# Nanobody replacements against a DUF1801 domain protein

A tryptophan stands at one end of this site, on a helix it shares with two arginines and a tyrosine, next to a loop bearing a pair of acidic residues. The target is the DUF1801 domain-containing protein of Roseateles sp. DAIF2, and the binder is a nanobody. All structures here are predictions, and every outcome is a model's assessment of them, not a measurement.

Target sequence: MKMVLTNATTPDEYIAWHAGGSWQRRYAEALRAVVGEAAPQLHERLRWGHLVYCRDREAKSPVLLIRIEPQRLLFGFWRGQRLRDIEPRLRPGGKYEMATLELREDTPLARETALRMVAGAAGLAN

Starting nanobody: QVQLQESGGGLVQAGGSLRLSCAASGRTFSIYSMGWFRQAPGKEREFVATIYWSSGSTYYTDSVKGRFTISRDNAKNTVYLQMNSLKPDDTAVYYCAAHGASLVNVWSAKFYSYWGQGTQVTVSS

This is the structural model for those sequences.
């Protein structure tokens, strides 16, 4: 997995550095809007090259992430295996029932599905 | 079976304004979003703006933000593109398009099932 190194310190800088005017920028911004609509209580943070959405300001209780990569965008959920009824394309991987949706430029994502995934994730206990 | 009819194109001086309209007819209950794409001579078709039919949420390409406004009239099954502060670079054929699904990635032309025939916008210097 290729990772673009960055000096970004904020979510806006992260997107500007990694996505530019590319489809990843448009998709990342659209997903940020979905998160803000479905779970406005979550705190948006930049951690380890990811946009991480957390229940707390210190990012100790992460819920979901958005990660920009050169050829794809990852929409990952700490309890994502519990969300597979909403989105069967979520791929289990890693610890803690995590699952991730891989998005490319032409990957369709229904808006209502995205809203339900985020709202569902925000309602799950860690 | 959705038909899209554009109107409002024309010739305008730089700094001027135009309003494009796109009326949808047929099985319009299957529309989840509508938007505008444009194609300049020698270039590929590019996304301009879209609006979700139900919520009214909008998306714009960066080069038109603050100058163009997309809006809708659900009763008339019509979307509008108000184009202000027009520049010669805005010269293009403008196409209305409609989605058969409510997608997050509304900027991708390949997902639009219905297209109008296009209306020419020419911005002179």
């Amino acid at each position: 997995m290729k990772m673009v190194l960055t000096n970004a310190t904020t979510p806006d800088e992260y997107i500007a550095w990694h996505a530019g005017g590319s489809w990843q920028r448009r998709y990342a911004e659209a997903l940020r809007a979905v998160v803000g609509e479905a779970a406005p209580q979550l705190h948006e943070r930049l951690r380890w090259g990811h946009l991480v959405y957390c229940r707390d300001r210190e990012a100790k209780s992460p819920v979901l992430l958005i990660r920009i990569e050169p050829q794809r965008l990852l929409f990952g959920f700490w309890r994502g295996q519990r969300l597979r009824d909403i989105e069967p394309r979520l791929r289990p991987g890693g610890k803690y029932e995590m699952a991730t949706l891989e998005l490319r430029e032409d990957t369709p994502l229904a808006r209502e599905t995205a809203l339900r995934m985020v709202a569902g994730a925000a309602g799950l206990a860690n | 079976q959705v038909q899209l009819q554009e109107s409002g194109g024309g010739l305008v001086q730089a700094g001027g304004s135009l309003r494009l309209s796109c009326a949808a007819s047929g099985r319009t209950f299957s529309i989840y979003s509508m938007g505008w794409f444009r194609q300049a001579p020698g270039k590929e078709r590019e996304f301009v703006a879209t609006i979700y039919w139900s919520s009214g949420s909008t998306y714009y390409t960066d080069s038109v933000k603050g100058r163009f406004t997309i809006s809708r009239d659900n009763a008339k099954n019509t979307v509008y593109l108000q184009m202000n502060s027009l520049k010669p670079d805005d010269t293009a054929v403008y196409y209305c398009a409609a989605h058969g699904a409510s997608l997050v990635n509304v900027w991708s032309a390949k997902f639009y099932s219905y297209w109008g025939q296009g209306t020419q916008v020419t911005v002179s210097s």

Residues are numbered sequentially along each chain, not by an antibody scheme. The starting nanobody, which has no reliably predicted binding position, is the first working design.

## 1. Y52D, W107E and K110T

With Y52D in CDR2 and W107E and K110T in CDR3, the mutant ranks lower than the start. Two aromatic rings give way to acids and a positive charge disappears. Neither version settles convincingly on the target, so there are no contacts to explain the difference.

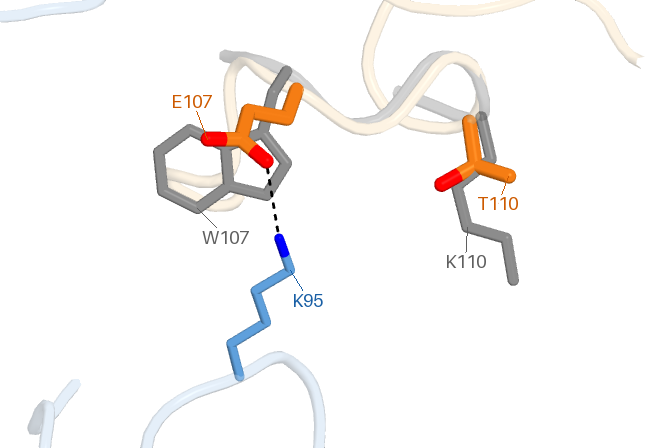
W107E and K110T near target Lys95, with the old binder laid onto the new pose; old side chains are gray, new ones orange and target residues blue. Throughout, dashed lines are the polar contacts of just the one model drawn; the discussion ignores those that don't recur across predictions.

## 2. N105Y and S108P

The CDR3 replacements N105Y and S108P have a large positive predicted effect, and this mutant becomes the working design. A well-defined complex now appears. Binder Tyr105 lies against target Trp23, Arg26 and Tyr27, while binder Pro108 only grazes target Glu105.

A tyrosine ring offers those aromatic and arginine side chains a broad surface that asparagine lacks. That makes it the likelier cause of the gain, although proline may also help by stiffening the loop.

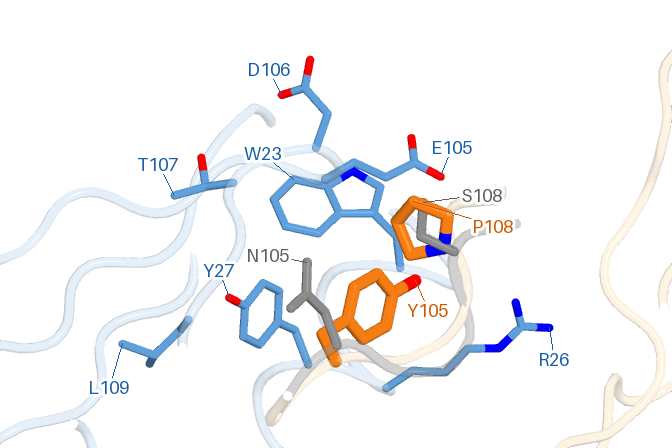
N105Y and S108P with target Trp23, Arg26, Tyr27 and Glu105 among the residues drawn.

## 3. H99Q, L103Y, V104L and Y105L

Combining H99Q, L103Y, V104L and Y105L in CDR3 gives a mutant that ranks far lower, with no dependable placement. In the working design, binder His99 makes no lasting contact and Leu103 only brushes the target. Binder Val104, however, nestles among target Tyr27, Ala30, Val34, Leu109 and Arg111 and forms a backbone hydrogen bond with Leu109. Leucines at 104 and 105 keep the hydrophobic character but alter the shape, which may matter in both places.

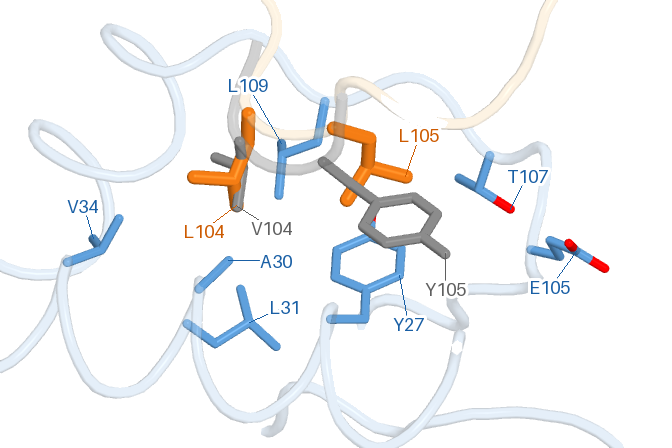
V104L and Y105L with target Tyr27, Ala30, Val34 and Leu109 among their neighbors.

## 4. S102I, Y105D and P108A

The mutant carrying S102I, Y105D and P108A is predicted to bind much more weakly, and its position becomes uncertain. Binder Ser102 bonds to target Arg111 backbone to backbone, which isoleucine could in principle also do. Aspartate at binder 105 seems the greater liability: it might attract target Arg26, but it cannot cover the nearby rings. Alanine at binder 108 also removes proline's restraint on the loop.

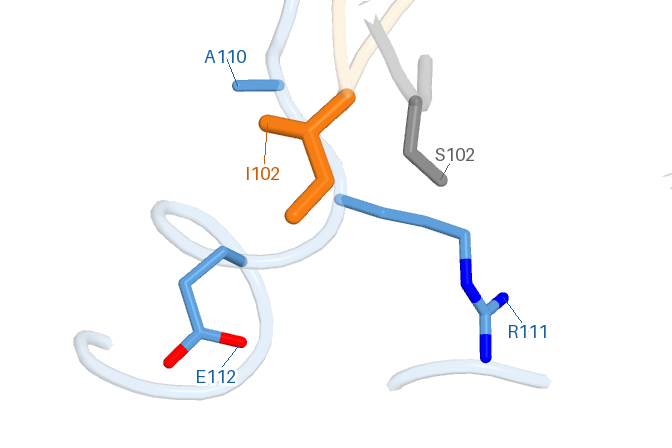
S102I beside target Ala110, Arg111 and Glu112, with the mutant laid onto the earlier pose.

## 5. Y52F, V104S, Y105R and K110G

For Y52F, V104S, Y105R and K110G together, the predicted effect is strongly negative. No clear complex remains. Binder Tyr52 loses the hydroxyl from a ring that rests on target Arg111, and a small polar serine takes over from valine in a largely hydrophobic pocket. The new arginine would bring like charge near target Arg26, while glycine removes binder Lys110's salt bridge to target Asp106. Any of these could contribute.

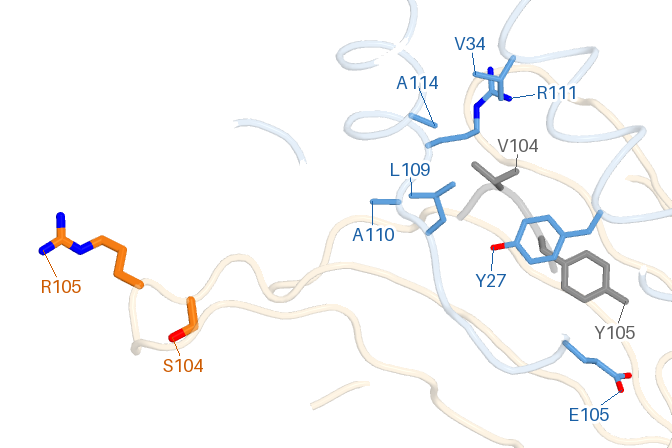
V104S and Y105R laid onto the earlier pose, with target Tyr27, Val34, Glu105 and Leu109 among those shown.

## 6. S102I, Y105D, P108A and F111I

This mutant joins S102I, Y105D and P108A with F111I, and it ranks far below the working design. Binder Phe111 normally lies over target Asp106, Thr107 and Pro108, where isoleucine would offer no flat face. The other three replacements already unsettle the complex in mutant 4, so the same result here says little about position 111.

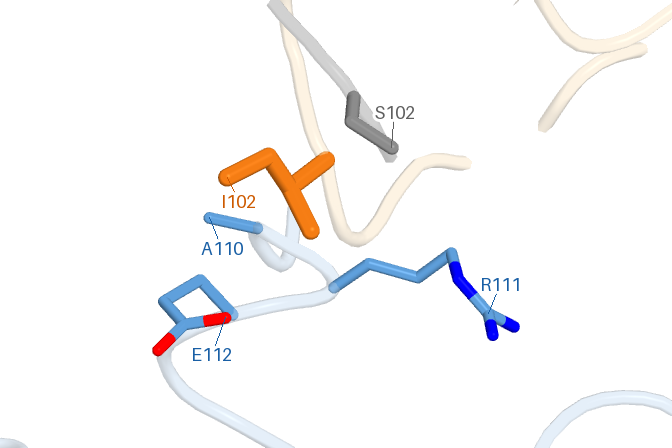
S102I in this mutant, laid onto the earlier pose next to target Ala110, Arg111 and Glu112.

## 7. L103Q and V104I

With L103Q and V104I, the nanobody is predicted to bind more weakly, though it stays in place. Binder Gln103 hydrogen-bonds to the backbone of target Leu109, where leucine made only glancing contact. Binder Ile104 keeps valine's contacts and also reaches target Leu31 and Ala114.

The added contacts do not explain the decline. Crowding in the pocket or the cost of taking glutamine out of water could offset them, but this pair cannot distinguish the two.

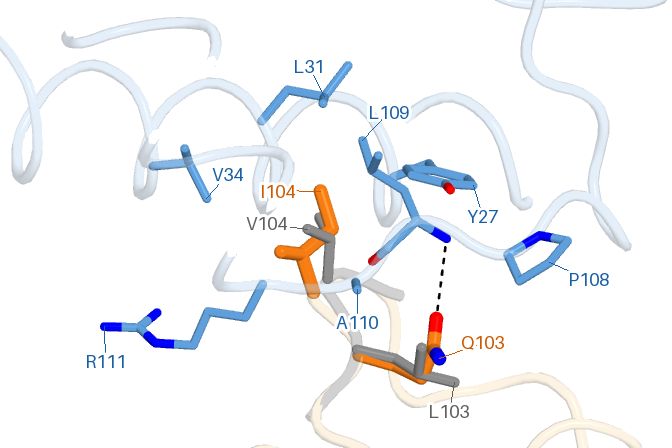
V104I and L103Q with target Tyr27, Leu31, Val34 and Leu109 among the residues drawn.

## 8. Y105N and W107S

Y105N and W107S together rank far lower. The complex is still defined, so the losses are visible. Binder Asn105 touches target Tyr27 and hydrogen-bonds to the backbone of Glu105, but no longer packs against Trp23 or Arg26. Binder Ser107 hydrogen-bonds to target Arg26, against which the tryptophan used to lie. New hydrogen bonds apparently cannot compensate for the surface that the two aromatic side chains covered.

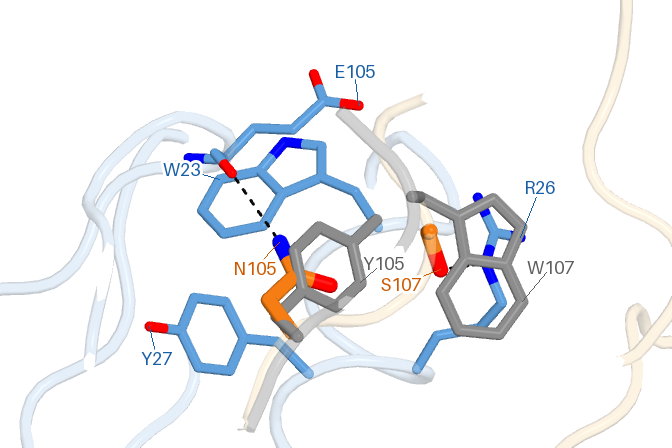
Y105N and W107S facing target Trp23, Arg26, Tyr27 and Glu105.

## 9. Y105K, K110Q and F111Y

The predicted effect of Y105K, K110Q and F111Y is large and negative, leaving the binding position unresolved. Flexible, charged lysine is probably a poor substitute for a ring beside target Trp23 and Arg26. Neutral glutamine at binder 110 cannot form the salt bridge to target Asp106. The hydroxyl added at binder 111 cannot be judged separately.

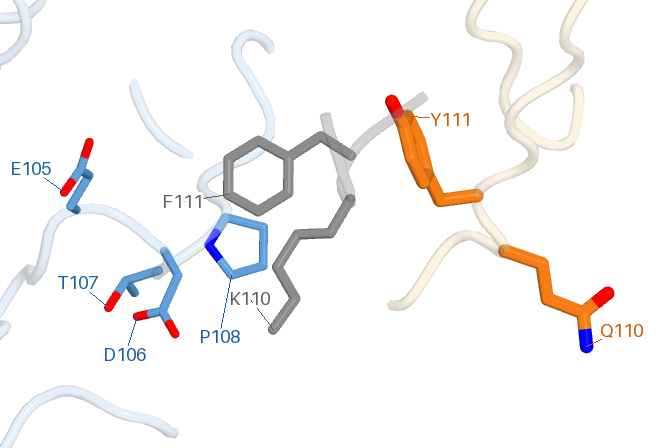
F111Y and K110Q laid onto the earlier pose beside the target loop from Glu105 to Pro108.

## 10. H99L, S102D and F111H

The mutant with H99L, S102D and F111H is predicted to bind more tightly, and all three CDR3 replacements enter the working design. Binder Asp102 retains the backbone bond to target Arg111 and now also packs against it, a reasonable setting for a negative charge.

Binder His111 still lies on target Asp106 and Pro108. It gives up Thr107 but hydrogen-bonds to the Asp106 backbone, which phenylalanine's ring cannot do. Binder Lys110 also gains packing against target Asp106, while Leu99, like the histidine before it, has no lasting contact. The gain belongs to the set as a whole.

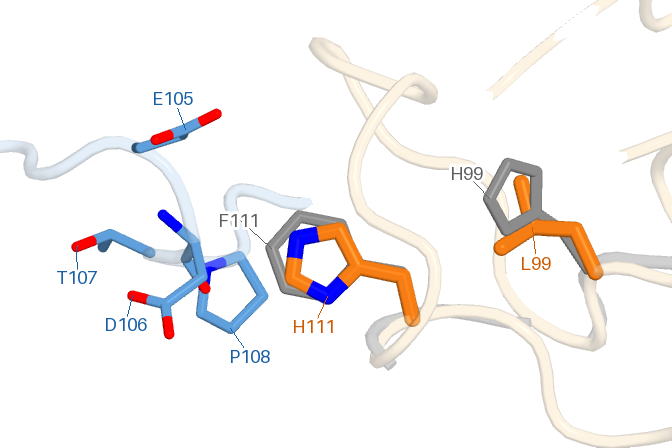
F111H and H99L, shown with target Glu105, Asp106, Thr107 and Pro108.

## 11. S57T, W107S and H111F

S57T in CDR2, combined with W107S and H111F, ranks far lower. Binder 57 stays off the interface. Ser107 engages target Glu105 through packing and a hydrogen bond, in place of tryptophan's contact with Arg26. Binder Phe111 keeps the packing on target Asp106 and Pro108 but loses the backbone bond. Since mutant 8 also carries W107S and also falls sharply, the tryptophan looks valuable, though neither mutant isolates it.

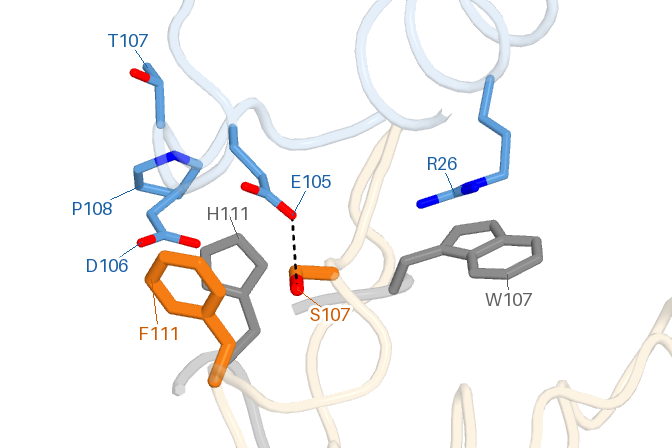
H111F and W107S with target Arg26 and the loop from Glu105 to Pro108.

## 12. L103I, V104S and Y105F

Much weaker binding is predicted for L103I, V104S and Y105F, and the model cannot place the nanobody with confidence. Isoleucine reshapes a side chain that only skims the target. Phenylalanine keeps the ring at binder 105 but lacks the hydroxyl, and tyrosine hydrogen-bonds to target Arg26 in the current working design. Serine at binder 104 would leave the hydrophobic pocket underfilled, so this result does not show that the hydroxyl is essential.

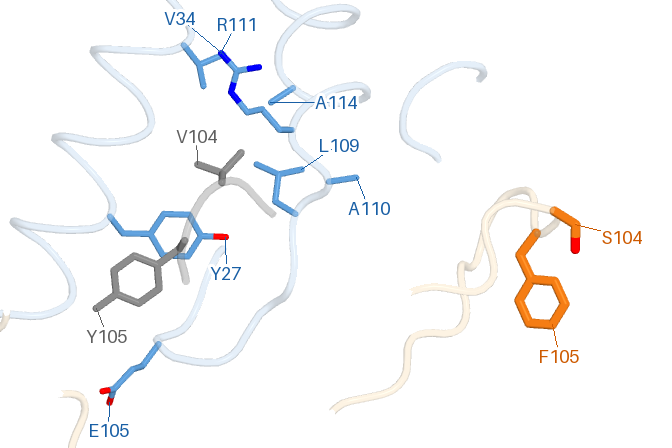
V104S and Y105F laid onto the earlier pose, with target Tyr27, Val34, Glu105 and Arg111 among those drawn.

## 13. S33A and V106K

Pairing S33A in CDR1 with V106K in CDR3 has a strongly negative predicted effect, and the defined complex is lost. Neither original residue touches the target consistently, so contacts give no explanation. Binder Val106 sits between Tyr105 and Trp107 and may support the loop that presents them, a role a charged lysine could fill poorly.

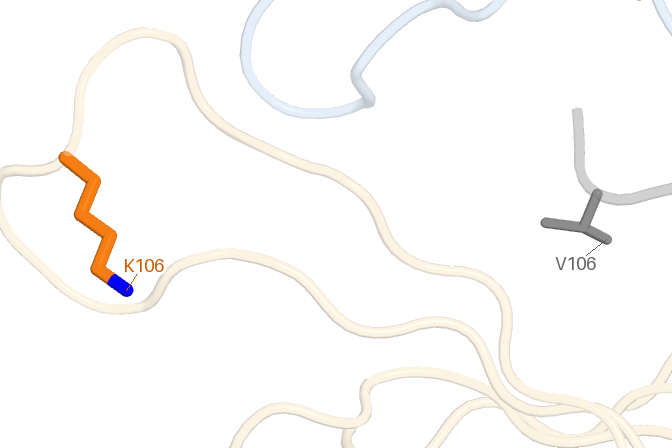
V106K laid onto the earlier pose, with no target residue near enough to draw.

## 14. D102N, L103D and Y105L

With D102N, L103D and Y105L, the mutant ranks far lower and has no trustworthy placement. The negative charge moves from binder 102, against target Arg111, to 103, which skirts the mostly nonpolar target stretch of Pro108, Leu109 and Ala110. As in mutant 3, leucine at binder 105 removes the ring from target Trp23, Arg26 and Tyr27, a plausible part of the loss.

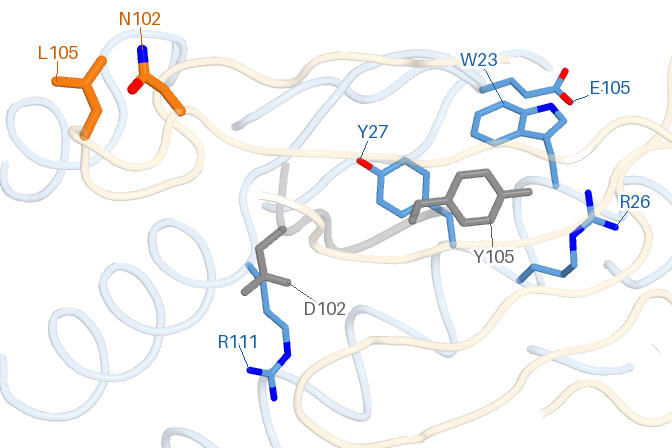
Y105L and D102N laid onto the earlier pose near target Trp23, Arg26, Tyr27 and Arg111.

## 15. S57I and A109P

S57I in CDR2 and A109P in CDR3 leave the ranking essentially unchanged, and neither is kept. These binder positions make no persistent target contact before or after. The model seems to tolerate both the added bulk and the backbone restraint, with nothing to gain from them.

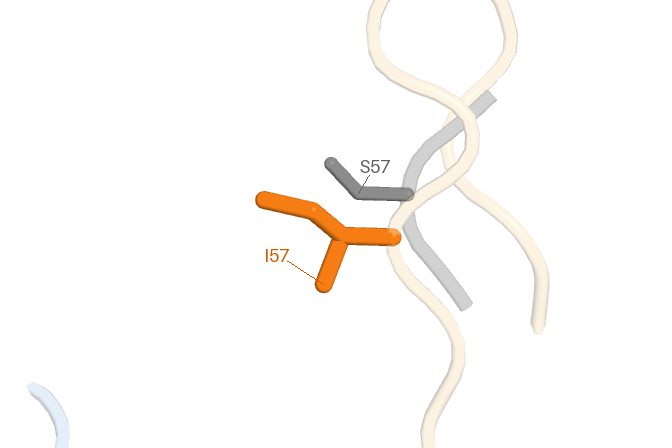
S57I, with no target residue close enough to be drawn.

## 16. F29S, S33A, Y52I and P108S

The mutant with F29S and S33A in CDR1, Y52I in CDR2 and P108S in CDR3 ranks higher and becomes the working design. Binder positions 29, 33 and 52 have no regular contact on either side of the change, as Tyr52 no longer rests on target Arg111 by this stage. Binder Ser108 hydrogen-bonds to target Asp106, where proline could only pack.

Elsewhere, binder Tyr105 switches its hydrogen bond from target Arg26 to Glu105, and binder framework Thr61 gains one to Arg26. This rearranged polar network may account for the gain, but no replacement can be singled out. The presence of S33A here points toward V106K as the problem in mutant 13.

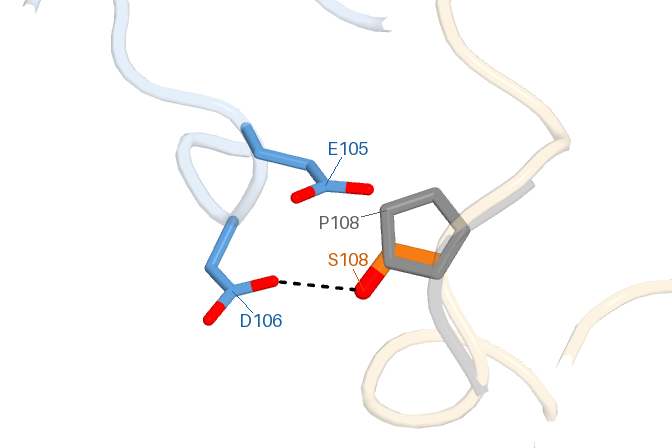
P108S next to target Glu105 and Asp106.

## 17. D102P, Y105N and W107Y

D102P, Y105N and W107Y are together predicted to weaken binding greatly, and no reliable complex emerges. Proline at binder 102 lacks a backbone NH and restricts the chain where it bonds to target Arg111. Asparagine again removes the ring at binder 105, while tyrosine at 107 offers target Arg26 a smaller face than tryptophan does.

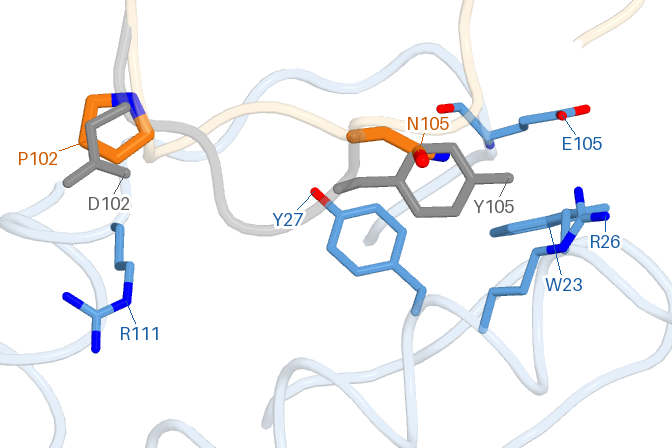
Y105N and D102P laid onto the earlier pose with target Trp23, Arg26, Tyr27, Glu105 and Arg111.

## 18. D102R, Y105S and K110R

The combination of D102R, Y105S and K110R ranks far lower, with the nanobody's position again in doubt. Arginine at binder 102 would face the like charge of target Arg111, and serine at 105 is probably too small to span target Trp23, Arg26 and Tyr27. Arginine at binder 110 could still pair with target Asp106, but its own effect is hidden.

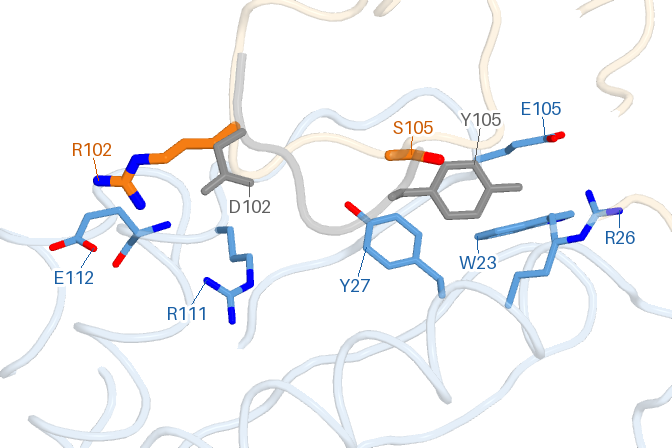
Y105S and D102R laid onto the earlier pose, with target Trp23, Arg26, Tyr27 and Arg111 among those shown.

## The resulting design

Mutant 16 is the best overall, ranking far above the start with a confidently predicted interface. It carries F29S, S33A, Y52I, H99L, S102D, N105Y and F111H. Position 108 is back to its original serine, further suggesting that tyrosine drives the gain in mutant 2.

Final nanobody: QVQLQESGGGLVQAGGSLRLSCAASGRTSSIYAMGWFRQAPGKEREFVATIIWSSGSTYYTDSVKGRFTISRDNAKNTVYLQMNSLKPDDTAVYYCAALGADLVYVWSAKHYSYWGQGTQVTVSS

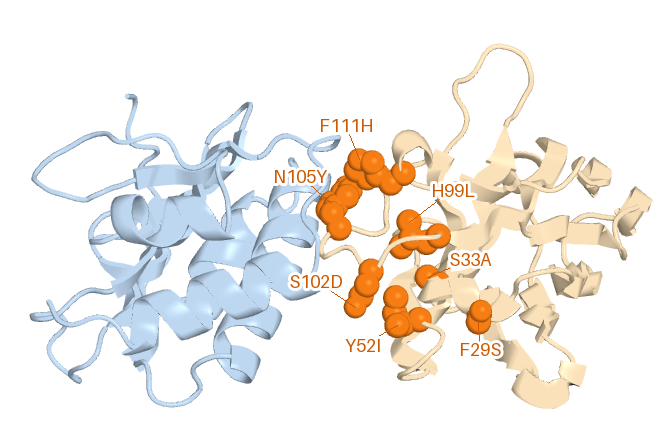
The whole final complex, with the target pale blue, the binder pale orange and side chains that differ from the start as orange spheres.

## What this target wants

The predictions favor a CDR3 that combines aromatic packing with a snug hydrophobic fit. Binder Tyr105 covers target Trp23, Arg26 and Tyr27 and hydrogen-bonds to Glu105, while binder Trp107 lies against Arg26. Binder Val104 supplies a compact nonpolar side chain among target Tyr27, Ala30, Leu31, Val34, Leu109 and Arg111, with a backbone bond to Leu109.

Around this core, the model prefers polar partners. Binder Asp102 sits against target Arg111 and bonds to its backbone. Target Asp106 takes hydrogen bonds from binder Ser108 and His111 and a salt bridge from Lys110. From the framework, binder Thr61 hydrogen-bonds to target Arg26, and Asp62 forms a salt bridge with Arg25.

The predictions argue against trading either aromatic residue for a small polar one, shrinking or enlarging binder Val104, or putting a positive charge at binder 102 or 106. Every mutant that replaces Tyr105 ranks far lower. Because all of these replacements come in combinations, each position's role remains an inference.